Shaping a nanobody against ComFB

The binder covers a mostly helical surface of competence protein ComFB from an Oscillospiraceae bacterium, where hydrophobic side chains lie among charged ones and short loops. All structures and binding effects here are computed estimates, untested by experiment.

Target sequence: MNTEKIENIYLTLIGQMEDAFCVPGVENLFAEGSECDCSYTQMLDAYGRLRDRLGVDDEDADVEQIINALRKIEKIISMKMFEYGMNFAGG

Starting nanobody: QVQLQESGGGLVQAGGSLKLSCTASGLGVRKANLGWFRQIARKKREFVASIRGYDGYTNYLDSVKGRFIISRDDAKNTLYLQMNSLKPEDTAVYYCAALVLGILSRDADDYDYWGQGTQVTVSS

Here is the predicted structure of the unmutated complex.
């Protein structure tokens, strides 16, 4: 229950839940035009320009590793911060 | 609860076609990075194809390029894999997977959500 509920909040927050399943009271930080949406789009655009300059195929494994490693770090920290918030907020 | 459910697998003769579906529940496929992986017994899951939810950018394993087509229908919250000109070496359990906020990856370990898999068997 705790893990599944936290996951639903996270997915709602990043705009990835189906509308019918969104957690009430949780905003979408990735709404069109938001700072998160724009930053993510800028990252995608920069990757596209880098691929063009390198003349590589559709993907570059090193760039993928950098981006996805940072995403994993972000998710782990976010989930842990929420967990600690719940545990210490009970105080 | 987030669920991914594959369907459309089965037995087909070499040269034939199958269309796999992956219906998501809870998770929206729009803006998600989605992939198909396949597994032959006791081996690691092999990347097959991926599609970026944001703009529809696709990538393919070299051996399936030109034969397989990944697509999605955001209104149906469903990912597809059209498999044409099937070969016996395409025999595997096929899994759909989702990776949110990152970018497309060929590494199965990067994906957060997985379906249960659907068997595809190609006879000669």
């Amino acid at each position: 229950m705790n893990t599944e509920k936290i996951e639903n909040i996270y997915l709602t927050l990043i705009g990835q839940m189906e509308d019918a399943f969104c957690v009430p009271g949780v905003e979408n930080l990735f709404a069109e035009g938001s700072e998160c949406d724009c930053s993510y789009t800028q990252m995608l655009d920069a990757y596209g320009r880098l691929r063009d300059r390198l003349g590589v195929d559709d993907e570059d494994a090193d760039v993928e590793q950098i981006i996805n490693a940072l995403r994993k770090i972000e998710k782990i920290i976010s989930m842990k911060m929420f967990e600690y918030g719940m545990n210490f907020a009970g105080g | 609860q987030v669920q991914l459910q594959e369907s459309g697998g089965g037995l087909v003769q070499a040269g034939g076609s199958l269309k796999l579906s992956c219906t998501a529940s809870g998770l929206g496929v729009r803006k998600a990075n989605l992939g198909w992986f396949r597994q032959i017994a006791r081996k690691k899951r092999e990347f097959v194809a991926s599609i970026r939810g944001y703009d529809g950018y696709t990538n393919y394993l070299d051996s399936v390029k030109g034969r397989f087509i990944i697509s999605r229908d955001d209104a149906k919250n469903t990912l597809y894999l059209q498999m044409n000109s099937l070969k016996p070496e395409d025999t595997a359990v096929y899994y759909c997977a989702a990776l949110v906020l990152g970018i497309l990856s060929r590494d199965a370990d990067d994906y957060d959500y997985w379906g249960q898999g659907t068997q595809v068997t190609v006879s000669s």

Numbering is sequential along each chain, not by an antibody scheme. Changes are always in the binder, and three-letter residues belong to the target unless marked otherwise. Each variant is compared with the reference, the best design so far.

Variant 1 changes valine 100 to leucine and aspartate 110 to asparagine, both in CDR3. The valine rests on Leu11, Ile14 and Gln16; the aspartate pairs with Lys72. How does complex formation respond?

Prediction: It is essentially unaffected, and the reference stays. Leucine trades Leu11 for a backbone hydrogen bond to Arg71, while asparagine hydrogen-bonds to Lys72, so the salt bridge seems dispensable.

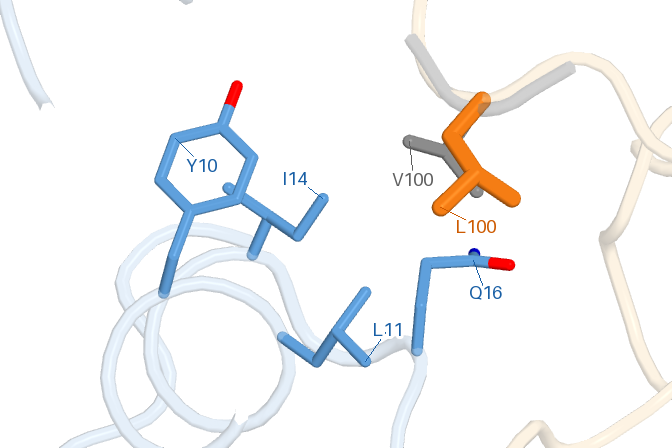
Valine 100 to leucine near Leu11, Ile14 and Gln16, with the old side chain gray, the new orange and target residues blue. Dashes in these pictures mark polar contacts in a single prediction; the text follows the consensus of the predictions, so the two can differ.

Variant 2 changes CDR1's arginine 30 to serine and alanine 32 to tyrosine. The arginine's backbone bonds to Gln16, which the alanine grazes. What happens to the interaction?

Prediction: It loosens. Tyrosine reaches Gln16, but positions 27, 28 and 30 lose their hold there, suggesting a disturbed loop.

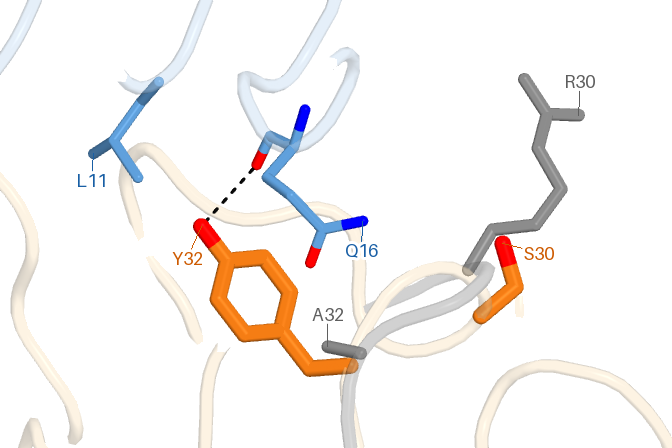
Alanine 32 to tyrosine and arginine 30 to serine, beside Leu11 and Gln16.

Variant 3 changes glycine 28 to isoleucine, where the CDR1 backbone pairs with Gln16, and valine 100 to proline, against Leu11, Ile14 and Gln16. Would skipping it mean missing a better binder?

Prediction: No, it binds about the same. Isoleucine adds packing from Gln16 to Glu18, perhaps offsetting proline's loss of Ile14.

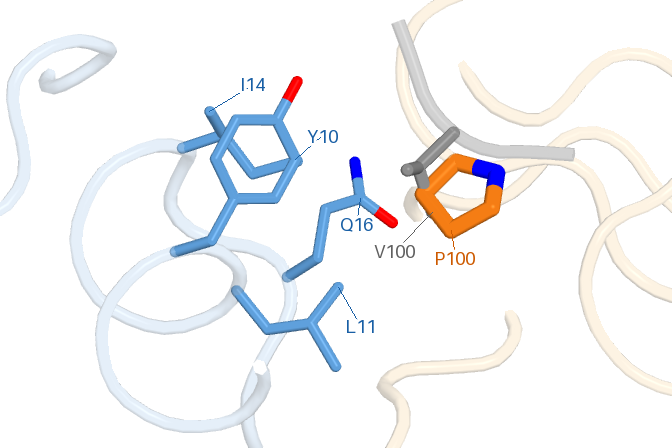
Valine 100 to proline near Leu11, Ile14 and Gln16.

Variant 4 changes lysine 31 to histidine, threonine 58 to histidine and tyrosine 113 to isoleucine. Only the tyrosine, in CDR3, is well engaged, bonding to Glu7 and touching Leu11. What would you expect?

Prediction: Weaker binding. Neither histidine gains a hold, and isoleucine loses both partners, probably for lack of tyrosine's reach and hydroxyl.

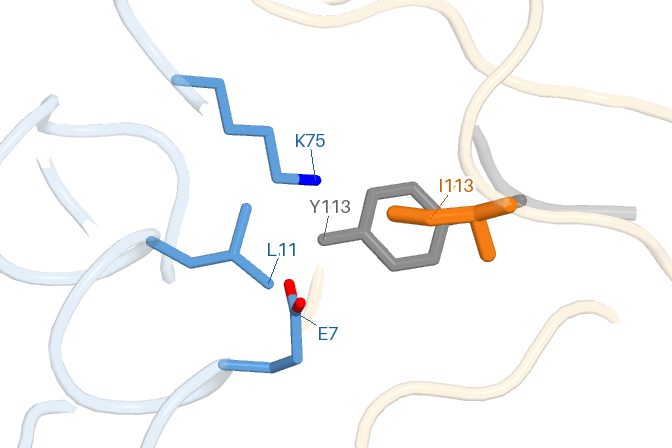
Tyrosine 113 to isoleucine near Glu7 and Leu11.

Variant 5 changes glycine 26 to tyrosine, tyrosine 57 to arginine and aspartate 110 to asparagine. The CDR1 glycine bonds to Glu18, the CDR2 tyrosine touches Asp58, and the aspartate pairs with Lys72. How does complex formation fare?

Prediction: It is favoured, and this becomes the reference. The new tyrosine covers Met17 and Phe21, while arginine, although near Arg51, bonds to Asp57's backbone and pairs with Glu59. These gains may matter most, since asparagine 110 also appears in the neutral variant 1.

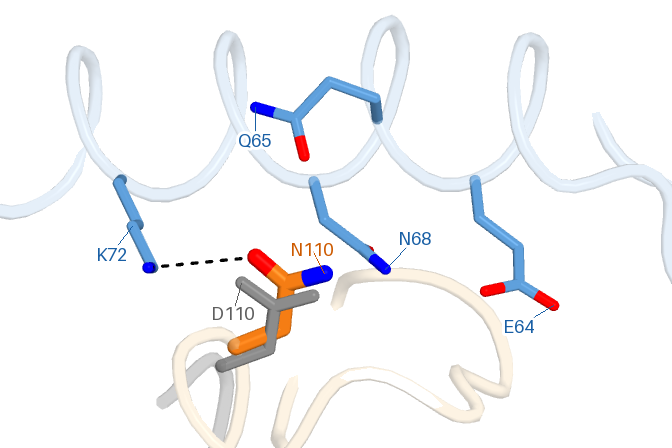
Aspartate 110 to asparagine near Asn68 and Lys72.

Variant 6 changes arginine 57 to tryptophan, glycine 102 to alanine and isoleucine 103 to methionine. The arginine pairs with Glu59; in CDR3, the glycine bonds to Tyr40 and the isoleucine sits against Tyr47, Val63, Glu64 and Ile67. What does this do to the interaction?

Prediction: Nothing notable, so the reference holds. Tryptophan gives up the salt bridge, but alanine adds packing on Asn68 and Arg71, and methionine reaches Leu44, possibly compensating.

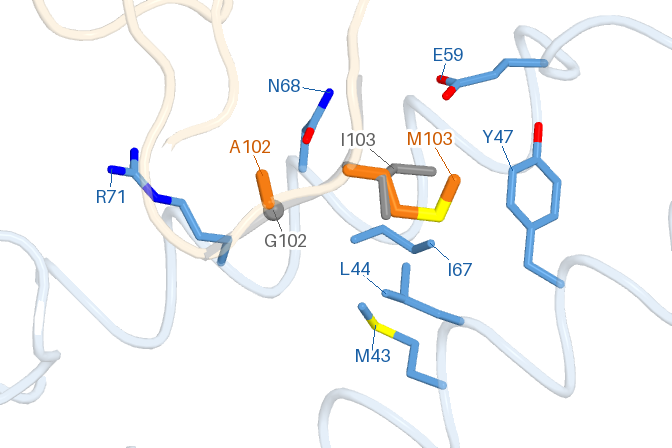
Isoleucine 103 to methionine and glycine 102 to alanine, near Leu44, Tyr47, Ile67 and Arg71.

Variant 7 changes tyrosine 26 to glycine, alanine 32 to valine and isoleucine 103 to valine. These respectively cover Met17 and Phe21, graze Gln16, and sit against Tyr47 and Ile67. Would dropping it forfeit a better binder?

Prediction: No, binding declines. Valine 32 meets Gln16 and valine 103 swaps Val63 for Met43, but uncovering Met17 and Phe21 probably costs more.

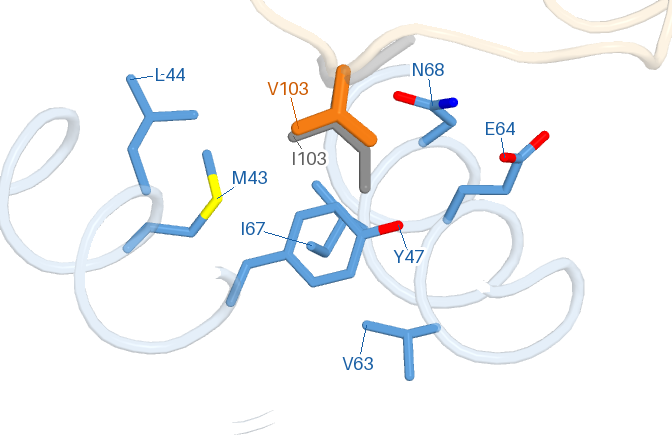
Isoleucine 103 to valine among Met43, Tyr47 and Ile67.

Variant 8 changes CDR2's tyrosine 54 to lysine, against Leu44, and isoleucine 103 to valine, against Tyr47 and Ile67. What should a binding test show?

Prediction: Roughly unchanged binding, leaving the reference in place. Lysine keeps Leu44, pairs with Asp37 and bonds to Thr41, and valine again reaches Met43. Contacts lost at binder positions 26, 57 and 104 may cancel these gains.

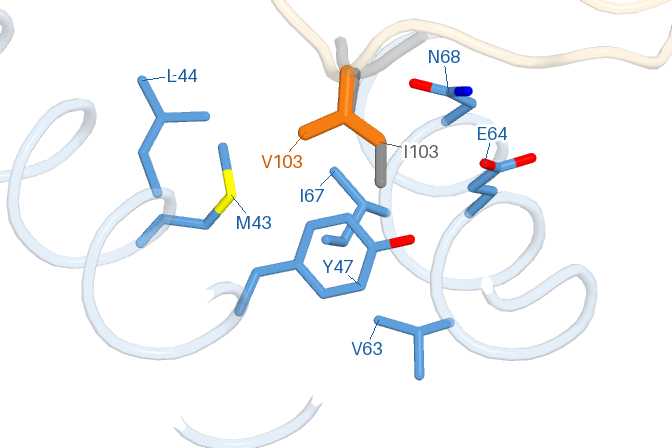
Isoleucine 103 to valine near Met43, Tyr47 and Val63.

Variant 9 changes leucine 101 to isoleucine, glycine 102 to alanine and aspartate 109 to asparagine, all in CDR3. The leucine nestles against Ile14, Phe30 and Arg71; the others make backbone bonds to Tyr40 and Lys72. What follows for complex formation?

Prediction: It is disfavoured. Isoleucine keeps the same partners and alanine adds packing, but asparagine loses the Lys72 bond. That loss, or isoleucine's different branching, may be responsible.

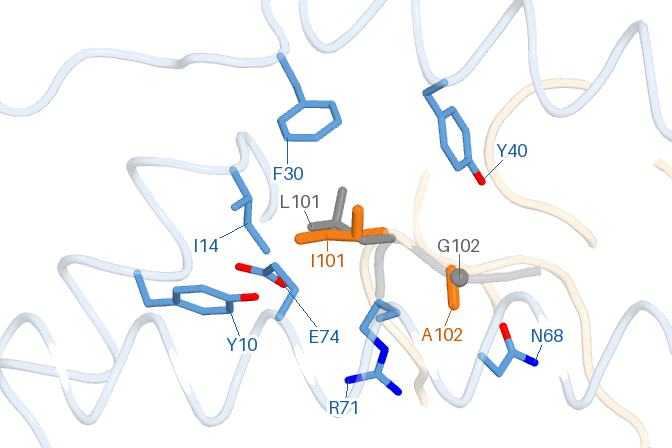
Leucine 101 to isoleucine and glycine 102 to alanine, near Ile14, Phe30, Tyr40 and Arg71.

Variant 10 changes leucine 99 to tyrosine, serine 105 to arginine and asparagine 110 to aspartate. In CDR3, the leucine skims Asn68 and Arg71, the serine bonds to Glu64, and the asparagine touches Asn68 and bonds to Lys72. How does the interaction respond?

Prediction: It loosens, despite tyrosine packing on Arg71 and new salt bridges to Glu64 and Lys72. Position 100 loses its Arg71 bond, but the contacts offer no clear explanation.

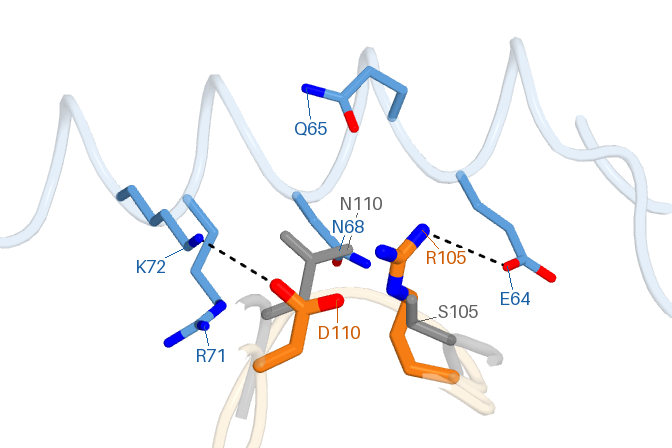
Asparagine 110 to aspartate and serine 105 to arginine, near Glu64 and Lys72.

Variant 11 changes valine 100 to leucine, isoleucine 103 to valine and aspartate 107 to asparagine. The valine touches Ile14 and Gln16, the isoleucine touches Tyr47 and Ile67, and the aspartate hardly reaches Glu64. Would leaving it out mean missing a better binder?

Prediction: Yes, it binds better and becomes the reference. Leucine adds Leu11, valine reaches Met43, and asparagine removes a negative charge near Glu64. The first two also appear in neutral variants, so the benefit may come from charge removal or the combination.

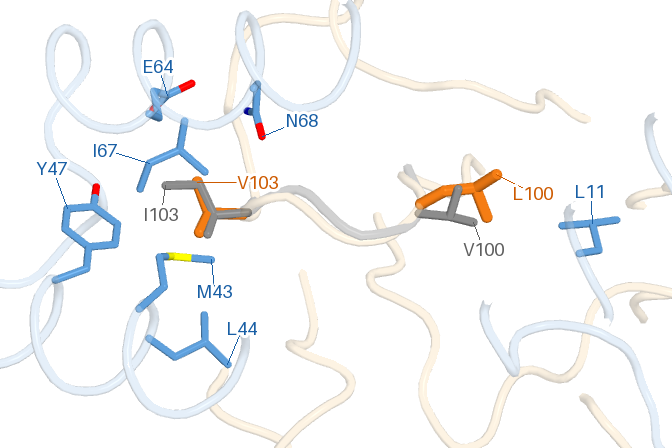
Isoleucine 103 to valine and valine 100 to leucine, with Leu11, Met43, Tyr47 and Ile67.

Variant 12 changes glycine 28 to isoleucine and leucine 100 to proline. The glycine pairs with Gln16's backbone; the leucine covers Leu11, Ile14 and Gln16. What would you expect now?

Prediction: Weaker binding. Isoleucine again adds packing, but proline retains only Gln16. This pair is neutral in variant 3, so giving up leucine probably costs more than giving up valine.

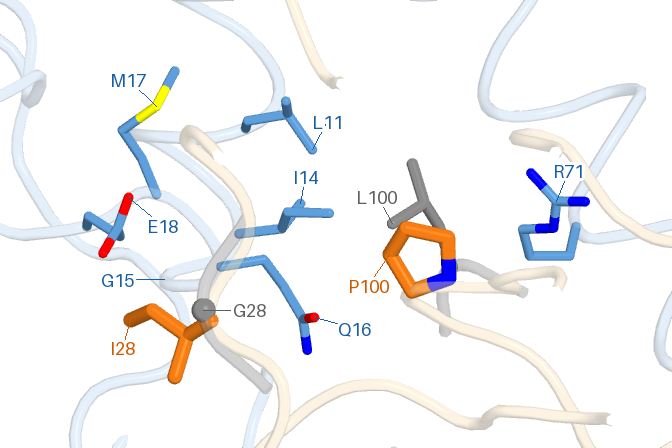
Leucine 100 to proline and glycine 28 to isoleucine, near Leu11, Ile14 and Gln16.

Variant 13 changes alanine 32 to valine and tyrosine 54 to lysine. The alanine skims Gln16; the tyrosine lies on Thr41 and Leu44. What is the effect on complex formation?

Prediction: It is favoured, giving a new reference. Valine packs on Gln16, as does the binder's neighbouring Lys31. Lysine 54 keeps Leu44 and pairs with Asp37, apparently suiting a spot that is both greasy and acidic. Neither change brings a gain in its earlier combination, so context seems to matter.

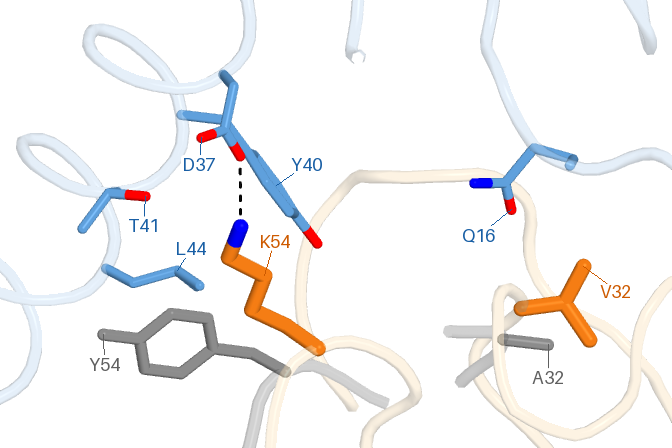
Tyrosine 54 to lysine and alanine 32 to valine, with Gln16, Asp37 and Leu44.

Variant 14 changes tyrosine 26 to asparagine, leucine 101 to phenylalanine and asparagine 110 to tyrosine. The originals touch Met17 and Phe21; Ile14, Gln16, Phe30 and Arg71; and Gln65 and Asn68, respectively. What becomes of the interaction?

Prediction: It loosens. Position 26 keeps its partners, but phenylalanine trades Ile14 for Tyr40, and tyrosine 110 exchanges the Gln65 hydrogen bond for packing. The rings may fit less well.

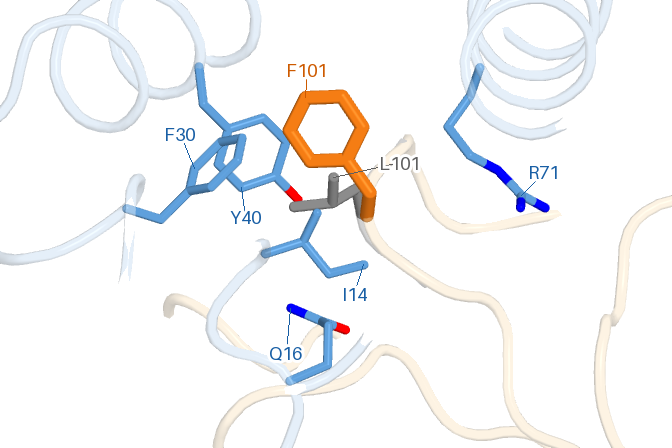
Leucine 101 to phenylalanine near Ile14, Phe30 and Tyr40.

Variant 15 changes tyrosine 26 to histidine, leucine 100 to serine and leucine 101 to tyrosine. The tyrosine covers Met17 and Phe21, and both leucines touch Ile14. Would omitting it forfeit a better binder?

Prediction: No, binding declines. Histidine keeps its partners, serine bonds to Gln16 and tyrosine 101 to Glu74. Neither of those two packs on Ile14, and hydrogen bonds apparently cannot replace the hydrophobic contact.

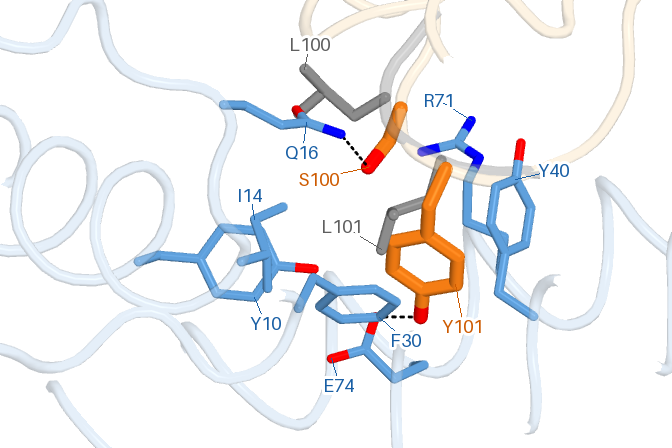
Leucine 101 to tyrosine and leucine 100 to serine, near Ile14, Gln16 and Glu74.

Variant 16 changes tyrosine 26 to alanine and leucine 27 to asparagine. The tyrosine lies on Met17 and Phe21, the leucine on Leu11. What should a binding test show?

Prediction: Weaker binding. Alanine scarcely reaches Phe21, and asparagine bonds to Glu4 instead. CDR1's backbone pairing slips by two residues, suggesting that the original side chains help position the loop.

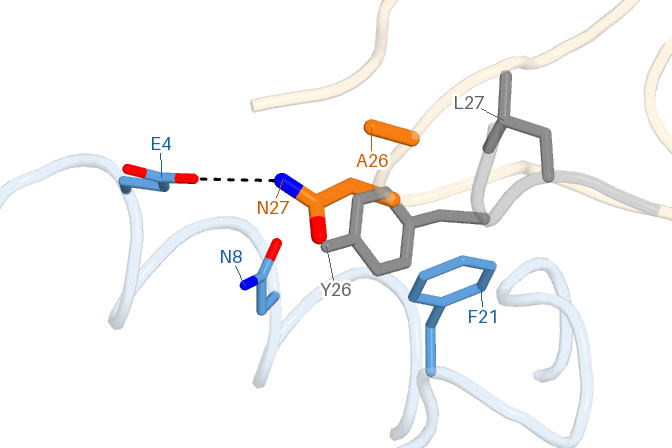
Leucine 27 to asparagine and tyrosine 26 to alanine near Glu4 and Phe21, with the old binder overlaid on the new pose.

Variant 17 changes valine 32 to serine, leucine 101 to methionine and aspartate 112 to alanine. The valine touches Gln16, the leucine Ile14 and Phe30, and the CDR3 aspartate pairs with Arg71 and Lys75. How does complex formation fare?

Prediction: It is disfavoured. Serine bonds to Gln16 and methionine keeps most packing, but alanine forfeits both salt bridges, a likely cost.

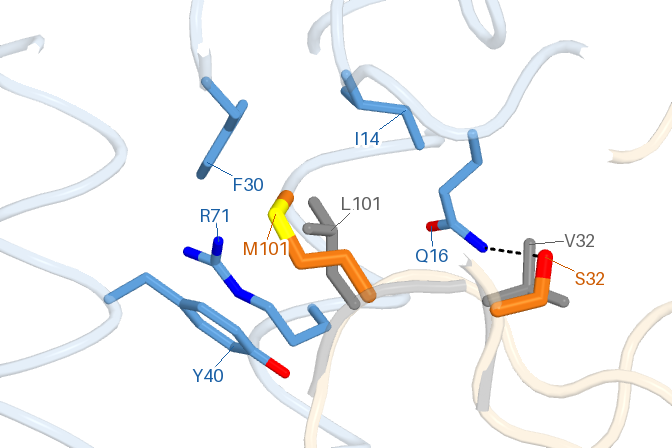
Leucine 101 to methionine and valine 32 to serine, near Ile14, Gln16 and Phe30.

Variant 18 changes leucine 101 to glutamate, against Ile14 and Phe30, and CDR3's arginine 106 to serine, where the arginine pairs with Asp58. What happens to the interaction?

Prediction: It loosens greatly. Glutamate brings negative charge into a largely hydrophobic site near Glu74, and serine loses the salt bridge. Both probably hurt.

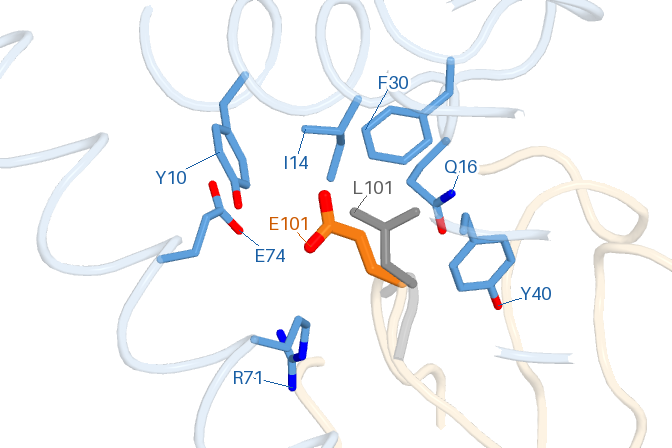
Leucine 101 to glutamate near Ile14, Phe30 and Glu74.

Variant 19 changes tyrosine 26 to tryptophan, leucine 27 to serine and leucine 99 to isoleucine. The first two cover Met17, Phe21 and Leu11; the third skims Gln16 and Asn68. Would skipping it mean missing a better binder?

Prediction: No, binding declines sharply. Tryptophan leaves Met17 and Phe21, serine moves to Phe21, and isoleucine remains marginal. CDR1 slips as in variant 16, again implicating the loss of tyrosine 26 and leucine 27.

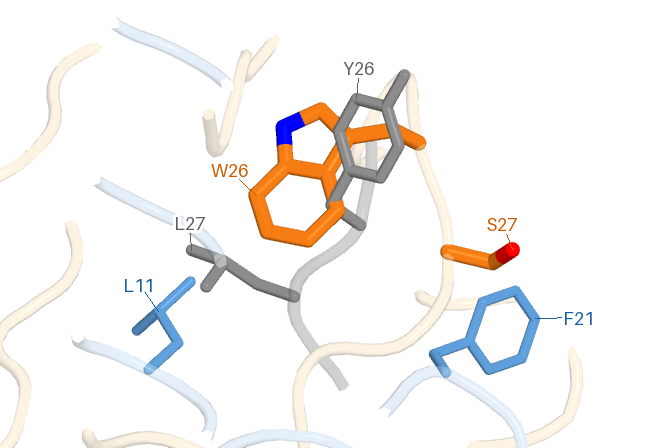
Tyrosine 26 to tryptophan and leucine 27 to serine near Leu11 and Phe21, with the old binder overlaid on the new pose.

The best design is variant 13, which carries forward the changes of variants 5 and 11. It is predicted to bind far better than the starting nanobody, with a confidently modelled interface.

Its sequence: QVQLQESGGGLVQAGGSLKLSCTASYLGVRKVNLGWFRQIARKKREFVASIRGKDGRTNYLDSVKGRFIISRDDAKNTLYLQMNSLKPEDTAVYYCAALLLGVLSRNADNYDYWGQGTQVTVSS

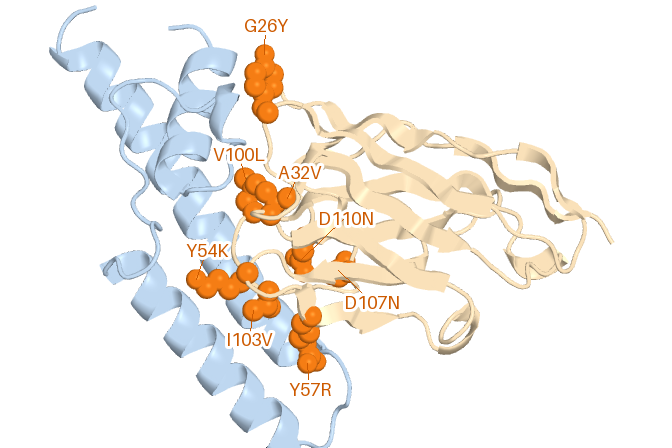
The final complex, with the target pale blue, the binder pale orange and side chains that differ from the start as orange spheres.

Since changes always come in groups, individual preferences are inferences. The predictions favour aliphatic side chains at the heart of CDR3: leucines 100 and 101 over Leu11, Ile14 and Phe30, and valine 103 against Met43, Tyr47 and Ile67. In CDR1 they favour tyrosine 26 over Met17 and Phe21, leucine 27 on Leu11 and valine 32 on Gln16, with the backbone paired to Gln16 and Glu18.

Around these, the favoured design offers lysine 54 to Asp37, arginine 57 to Glu59, arginine 106 to Asp58, aspartate 112 to Arg71 and Lys75, and tyrosine 113 to Glu7, with neutral asparagines at 107 and 110. The predictions argue against rings or negative charge at 101, serine at 100, replacing 26 and 27 together, and assuming that an extra salt bridge must help.